A lone tryptophan lies among the acidic and aliphatic residues of the site examined here, a patch of helices and loops on a DUF4259 domain-containing protein from Corynebacterium. The binder was an antibody Fv. All complex structures were predicted, and each effect on binding was inferred from a computed assessment of the interface rather than measured.

Target sequence: MSSWDEDIFADEANVDFLDELADLEDEEIVAAVDDACALAVSGEAQTEEEQRNALAAATIAAIWAGAPFSAGEVVEDYPFIRDLAGSGSENLNENALELIEGVEEDYDLEPFIEALS

Starting Fv: VH: EVQLVESGGGLVQPGGSLRLSCAASGFNFSRYVMNWVRQAPGKGLEWVGEINRKSKKYTTHYAESVKGRFTISRDDSKNSLYLQMNSLKTEDTAVYYCARSHKYFFNIFGKELENVPWGQGTTVTVSS VL: DIVMTQTPLSLSVTPGQPASISCKSSQSLLNKFGFTRLNWVLQKPGQSPQRLIYEVSNRYSGVPDRFSGSGSGTDFTLKISRVEAEDVGVYYCMQDLNGWTFGQGTKLEIK

Structure prediction before any mutation:
């Protein structure tokens, strides 16, 4: 069974999302990750794509908060996932935590949850 | 195999106290909100209360019928849930179940959720 | 407080025939993520409760496909396409948006 970060970043909707983030400046990447998480916790109707993007964004926020990751090839293709470590905020981490804890699939999510806590 | 096993039930007089336990195994207990549910003889299911996970600071909420008399606690290092029942009344007579909440809003890889069983319950009888 | 109202409270069905149970909530069960927190639970005679349906229409693993859930807003339905002898018991709708609240239960019997 592959790890959560390997699976969520390999998802087709999230490959497109990561490509879009990669075209942004660093400050815009952090804002886009924050916005994706905030949209998902807002109570507004969301598409399945937006839900998938929010979970990828929450995983990125966890990695920025110090979580270990298994998706090394993805991080090589999208260096901002590693390189913007420490760029998150308390509000981003709170939203990201709520999203990660909402995942029902049987993954070991504790490393991400601990980092966001 | 996921299991929830309740214990600590018994016969107690009105005004007395009793402490129930629930032992959890086969899942990451700390990820989940845990609940107590009871069923009086011949009656339907009634929610008693919940205790949140560590990330939500273990906050608790109770049904109005037990608020102020019952206290839910948990020990994640022991995978255990507890119900302290004080000032017991005859209407508290029931089978008590512990139950795990589900977060069924992010099942994005299309798997059916595992059907987590309830335990067999523990019987509390409050009578003179 | 969210009130859950079930109808009918008792249902007697010939084997192989369909059954339908209605559940109405006193308010929206939509959570902050856009999911409707309506569940169905079955308690067979002499057994602990078991989960059937989450988020209105999704079956838990191992639940036969003759069980289906539907609904929107505050009106929800559980259907059994062909009732079997093993389906006897008490069916509860339950909300888990704000604490838990169970409906009164619907007792299903075989004619």
């Amino acid at each position: 069974m592959s790890s959560w970060d390997e699976d969520i970043f390999a998802d087709e909707a999230n490959v497109d999302f990561l490509d879009e983030l990669a075209d942004l400046e660093d400050e815009e990447i952090v804002a886009a990750v924050d916005d994706a998480c905030a949209l998902a916790v807002s109570g507004e109707a969301q598409t399945e794509e937006e839900q998938r993007n929010a979970l990828a964004a929450a995983t990125i926020a966890a990695i920025w908060a110090g979580a270990p990751f298994s998706a090394g090839e993805v991080v090589e293709d999208y260096p901002f996932i590693r390189d913007l470590a420490g760029s998150g905020s308390e509000n981003l981490n709170e939203n990201a935590l709520e999203l990660i804890e909402g995942v029902e699939e049987d993954y070991d999510l504790e490393p991400f949850i601990e980092a966001l806590s | 195999e996921v299991q929830l096993v309740e214990s600590g039930g018994g016969l107690v007089q009105p005004g007395g106290s009793l402490r129930l336990s629930c032992a959890a195994s086969g899942f990451n207990f700390s990820r989940y909100v845990m609940n107590w549910v009871r069923q009086a003889p011949g009656k339907g299911l009634e929610w008693v209360g919940e205790i949140n996970r560590k990330s939500k600071k273990y906050t608790t909420h109770y049904a109005e019928s037990v608020k102020g008399r019952f206290t839910i606690s948990r020990d994640d290092s022991k995978n255990s849930l507890y119900l302290q029942m004080n000032s017991l009344k005859t209407e508290d007579t029931a089978v008590y179940y512990c139950a795990r909440s589900h977060k069924y809003f992010f099942n994005i890889f299309g798997k059916e959720l595992e059907n987590v069983p309830w335990g067999q319950g523990t019987t509390v009888t409050v009578s003179s | 407080d969210i009130v859950m109202t079930q109808t009918p409270l008792s249902l007697s069905v010939t084997p192989g025939q369909p059954a339908s149970i209605s559940c109405k909530s006193s308010q929206s069960l939509l959570n902050k993520f856009g999911f409707t927190r309506l569940n169905w639970v079955l308690q067979k005679p002499g057994q602990s409760p078991q989960r059937l349906i989450y988020e209105v229409s999704n079956r838990y693993s191992g639940v036969p496909d003759r069980f289906s859930g539907s609904g929107s807003g505050t009106d929800f339905t559980l259907k059994i396409s062909r009732v079997e002898a093993e389906d006897v018991g008490v069916y509860y709708c339950m909300q888990d948006l704000n604490g838990w609240t169970f409906g009164q239960g619907t007792k299903l019997e075989i004619k």

Binder residues are labelled heavy or light and numbered sequentially along each chain, not by an antibody scheme. Each mutant was made from and compared with the reference, the best design up to that point. The first reference was the starting Fv, which could not be placed reliably on the target.

## Heavy L113I

Heavy L113I, in CDR-H3, left predicted affinity essentially unchanged. The substitution kept an aliphatic side chain of the same size but moved its branch nearer the backbone. Neither design gave a dependable complex, so there were no contacts to compare, and the starting Fv remained the reference.

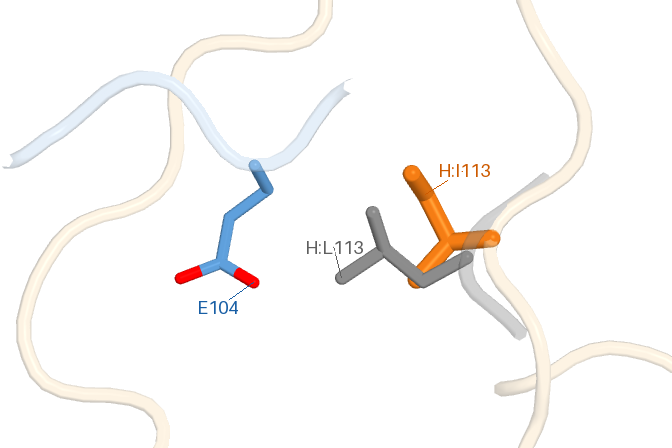
Heavy L113I near target E104, with the old side chain in gray, the new one in orange and the target residue in blue. Only one of the repeated predictions is pictured each time, with dashes for its possible hydrogen bonds; the description keeps to bonds found in a majority of the models.

## Heavy H102Y

Heavy H102Y, also in CDR-H3, was predicted to be neutral. Exchanging histidine for a larger polar aromatic left the binding mode as uncertain as before, and the substitution was not kept.

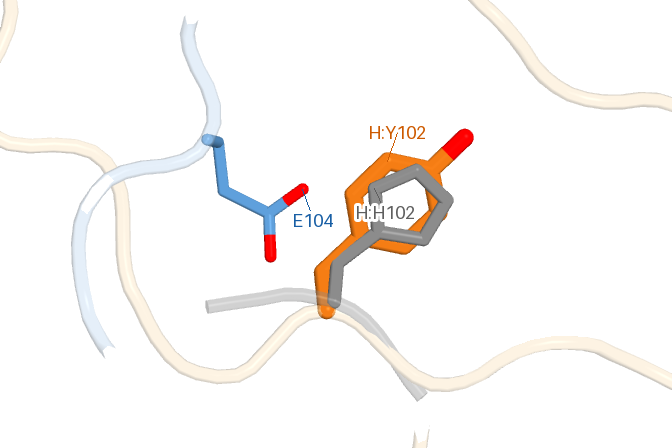
Heavy H102Y, shown with target E104.

## Heavy H102L

With heavy H102L, predicted affinity increased sharply. The Fv now took up a defined position, in which the new leucine rested against target E104, a loop residue. Although glutamate is charged at its tip, its methylene groups offer a surface for nonpolar packing. Since neither histidine nor tyrosine had supported a clear complex, the position may suit an aliphatic side chain better than a polar ring. This mutant became the reference.

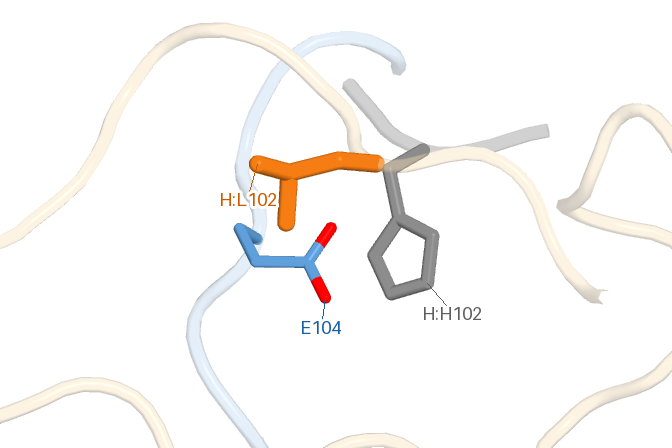
Heavy H102L and target E104.

## Heavy L113Y

Heavy L113Y was predicted to be severely damaging. In the reference, heavy L113 also lay against target E104, whereas the tyrosine mutant could not be docked with confidence. The bulkier ring may have crowded the CDR-H3 side chains around that glutamate. Leucine was retained.

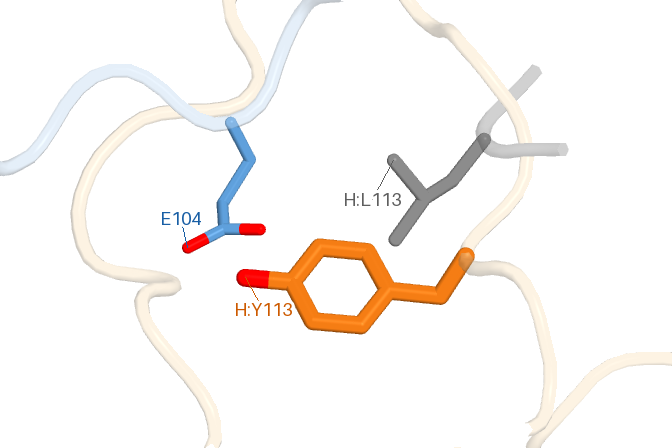
Heavy L113Y beside target E104.

## Heavy L113H

Predicted affinity decreased steeply with heavy L113H. Leucine's contact with target E104 again gave way to an unresolved complex. Histidine is smaller than tyrosine, so ring shape or polarity may have mattered as well as bulk. The earlier isoleucine mutant could not settle this, because its parent already lacked a defined binding mode. The reference stood.

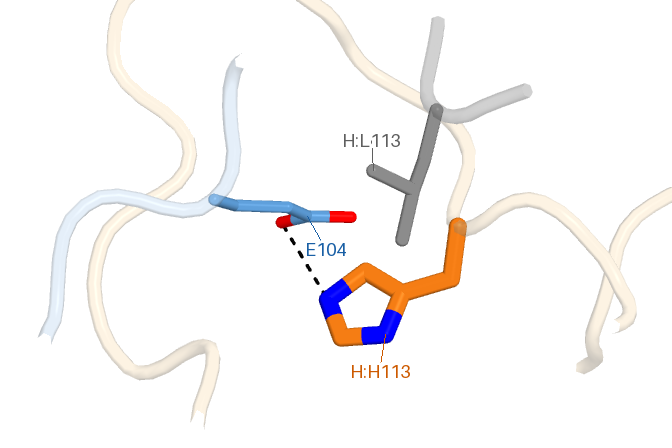
Close-up of heavy L113H with target E104.

## Heavy S55T

In CDR-H2, heavy S55T was predicted to be tolerated, with no clear gain. Serine hydrogen-bonded to target E101, a helix residue. Threonine preserved that bond and added packing against the same glutamate, plausibly through its extra methyl group. The added contact made no evident difference, and serine stayed.

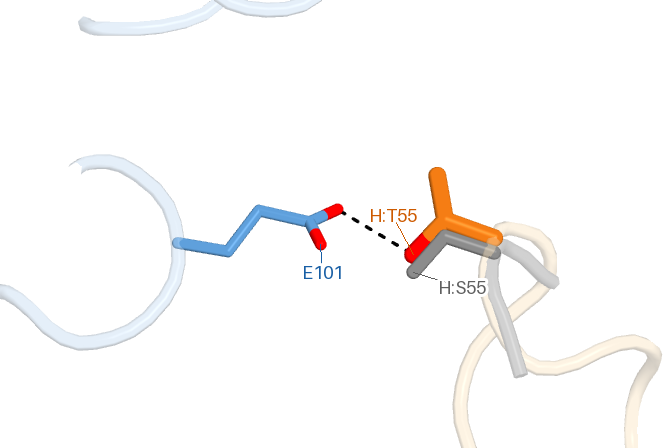
Heavy S55T, shown with target E101.

## Heavy F106L

Heavy F106L, in CDR-H3, increased predicted affinity. Both side chains packed against target E104, and the contacts that changed lay elsewhere. Heavy I108 gained packing with target V103, while light F33 gained a backbone hydrogen bond to target Q51 and lost contact with target V41 and E98. The smaller leucine may have let the loops settle more favorably, although no single shift could be credited. The substitution was carried forward with heavy H102L.

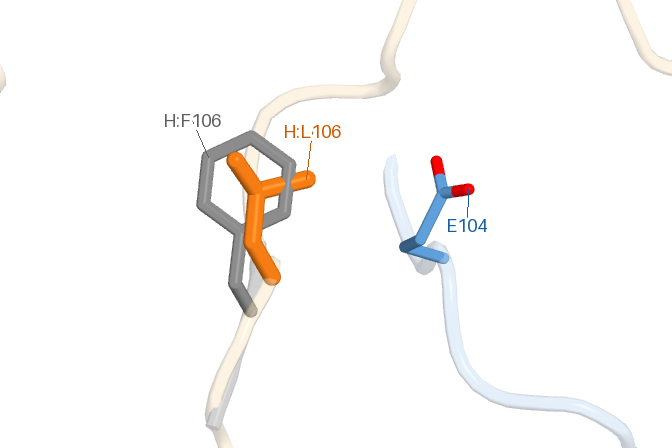
Heavy F106L next to target E104.

## Light F33T

Light F33T, in CDR-L1, caused a large decrease in predicted affinity. The phenylalanine had packed against target L99 and made the backbone hydrogen bond to target Q51, both in helices. With threonine, the placement of the Fv became unreliable. A short, polar, beta-branched side chain probably could not replace the ring's hydrophobic reach, and it may also have disturbed the loop backbone. Phenylalanine was kept.

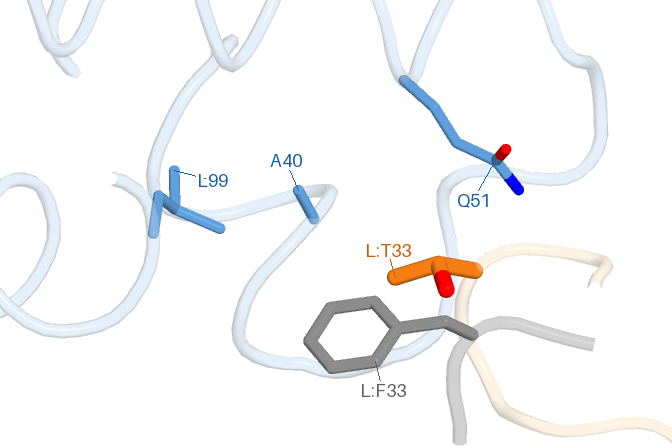
Light F33T with target A40, Q51 and L99.

## Heavy S55R

Predicted affinity held about level with heavy S55R. Arginine replaced serine's hydrogen bond to target E101 with a salt bridge and lay along target L97 and E101. Elsewhere, heavy R31 gained a salt bridge to target E110 but lost its hydrogen bond to the target V103 backbone and its packing with target L109. Heavy R53 also stopped packing against target E101. These gains and losses may have cancelled, and the reference was unchanged.

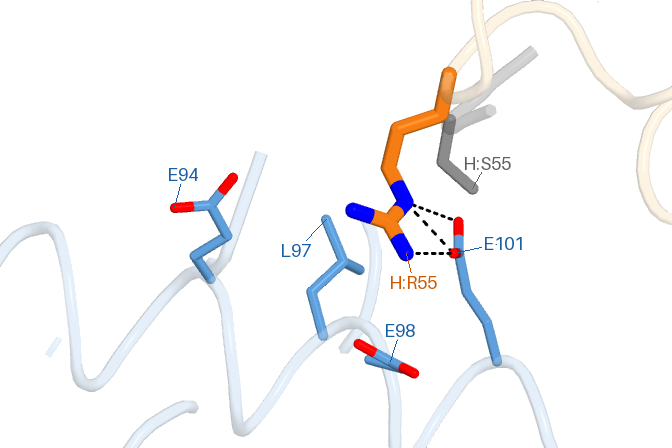
Heavy S55R among target E94, L97, E98 and E101.

## Heavy F109M

Heavy F109M, in CDR-H3, was predicted to be damaging. The phenylalanine had nestled against target W4, D7, I8 and Y107. Methionine still touched target D7 and I8 and added packing and a backbone hydrogen bond with target E105, but it lost both aromatic partners. Heavy I108 also lost contact with target V103. A new salt bridge from heavy K56 to target E98 and packing of heavy K111 against target M1 apparently did not compensate, suggesting that contact between rings was valuable here. The mutant was set aside.

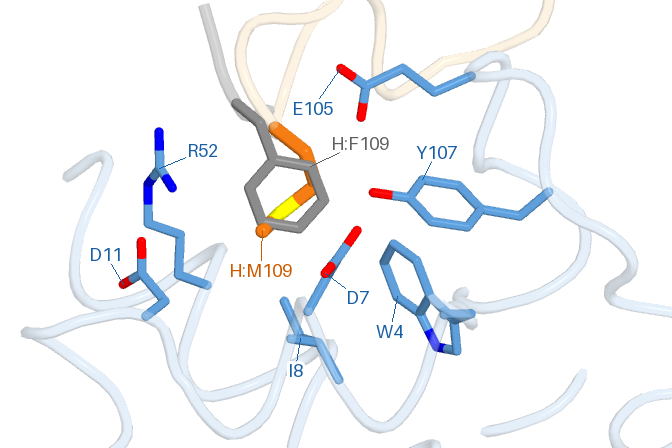
Heavy F109M with target residues including W4, D7, I8, E105 and Y107.

## Heavy F109I

Heavy F109I also decreased predicted affinity. Isoleucine retained contact with target W4, D7, I8 and Y107 and added a backbone hydrogen bond to target E105, so the local contacts alone did not explain the result. Farther away, packing was lost between heavy R31 and target L109, heavy R53 and target E101, and heavy F105 and target V103. Taken with the methionine result, this suggested that a flat aromatic ring seated the loop better than other hydrophobic shapes. Phenylalanine remained.

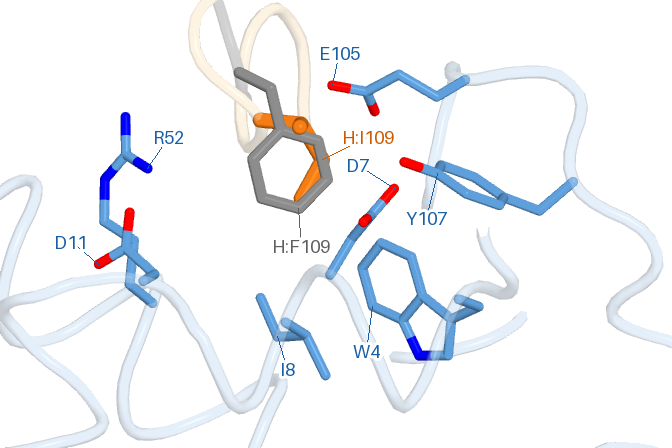
Heavy F109I with target W4, D7, I8, E105, Y107 and their neighbors.

## Heavy F105Q

Heavy F105Q, in CDR-H3, was predicted to be highly damaging. The phenylalanine had packed against target L55, L99, G102 and V103, while its backbone hydrogen-bonded to the backbone of target G102 and E104. No trustworthy complex emerged with glutamine. Its polar amide was probably a poor match for this hydrophobic surface, and losing the ring may have loosened the backbone pairing too. The substitution was dropped.

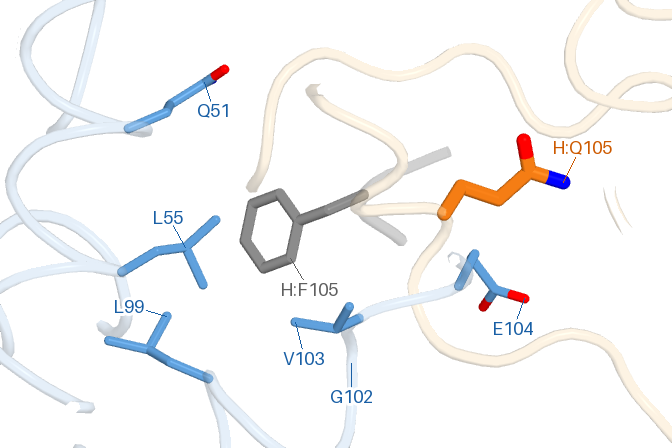
Heavy F105Q amid target Q51, L55, L99, G102, V103 and E104.

## Heavy R53L

Heavy R53L, in CDR-H2, was predicted to be advantageous. Arginine had packed against target E101 and formed a salt bridge with it, whereas leucine only grazed that residue. Light K32 gained packing with target V41, and heavy K103 lost a backbone hydrogen bond to target E104. These contacts did not readily account for the gain. One possibility is that the salt bridge returned less than it cost to desolvate and immobilize the arginine. This mutant became the reference.

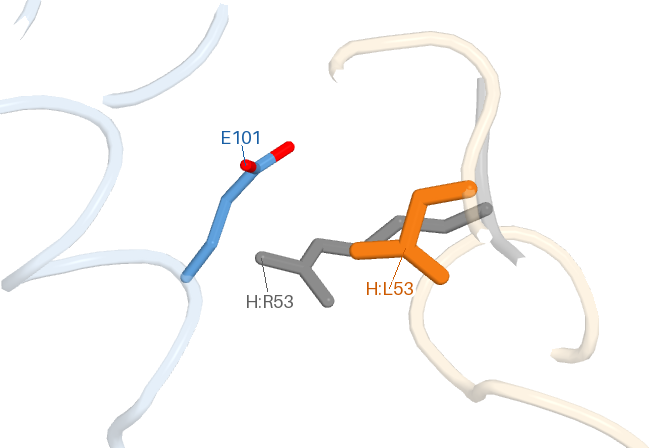
Heavy R53L and target E101.

## Light K32S

Predicted affinity decreased with light K32S, in CDR-L1. Lysine had formed a salt bridge with target E98, hydrogen-bonded to the target V41 backbone and packed against target V41 and G43. Serine made only a backbone-to-backbone hydrogen bond with target G43, and heavy I108 lost its backbone hydrogen bond to target R52. Both the length and the charge of lysine probably contributed, and it was retained.

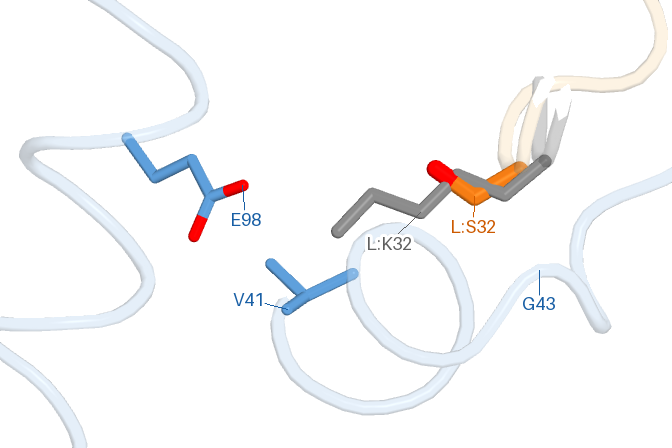
Light K32S with target V41, G43 and E98.

## The resulting design

The best design overall carried heavy H102L, F106L and R53L. Its interface was modelled with confidence, and its predicted affinity was far above that of the starting Fv.

Final Fv: VH: EVQLVESGGGLVQPGGSLRLSCAASGFNFSRYVMNWVRQAPGKGLEWVGEINLKSKKYTTHYAESVKGRFTISRDDSKNSLYLQMNSLKTEDTAVYYCARSLKYFLNIFGKELENVPWGQGTTVTVSS VL: DIVMTQTPLSLSVTPGQPASISCKSSQSLLNKFGFTRLNWVLQKPGQSPQRLIYEVSNRYSGVPDRFSGSGSGTDFTLKISRVEAEDVGVYYCMQDLNGWTFGQGTKLEIK

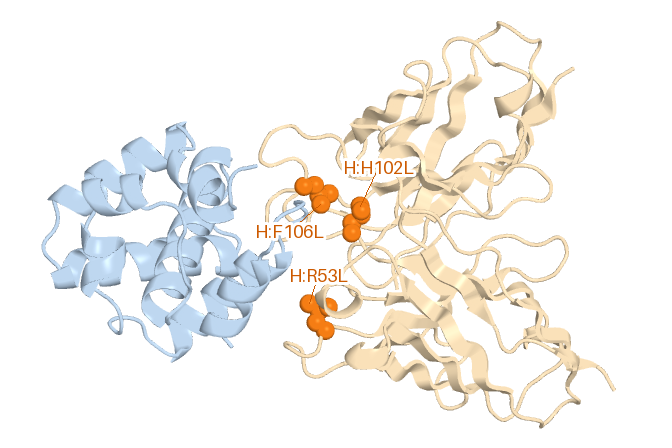
The whole final complex, with the target in pale blue, the binder in pale orange and the side chains that differ from the start as orange spheres.

The predictions favored a hydrophobic CDR-H3 against this acidic target. Phenylalanine was preferred at heavy 105, against target L55, L99 and V103, and at heavy 109, against target W4 and Y107, with heavy I108 touching both patches. Around target E104, leucine was favored at heavy 102, 106 and 113, although heavy L102 was no longer among the direct contacts in the final model. Heavy R100 and Y32, which were not varied, supplied that glutamate's polar partners.

On the light chain, the models favored a long cationic side chain at 32 and an aromatic one at 33. Heavy 55 was permissive, accepting serine, threonine or arginine. Charge pairing with target E101 brought no clear predicted benefit, and leucine was preferred to arginine at heavy 53. The predictions argued against rings at heavy 102, 106 and 113, against removing the rings at heavy 105 and 109, and against short polar residues at light 32 and 33.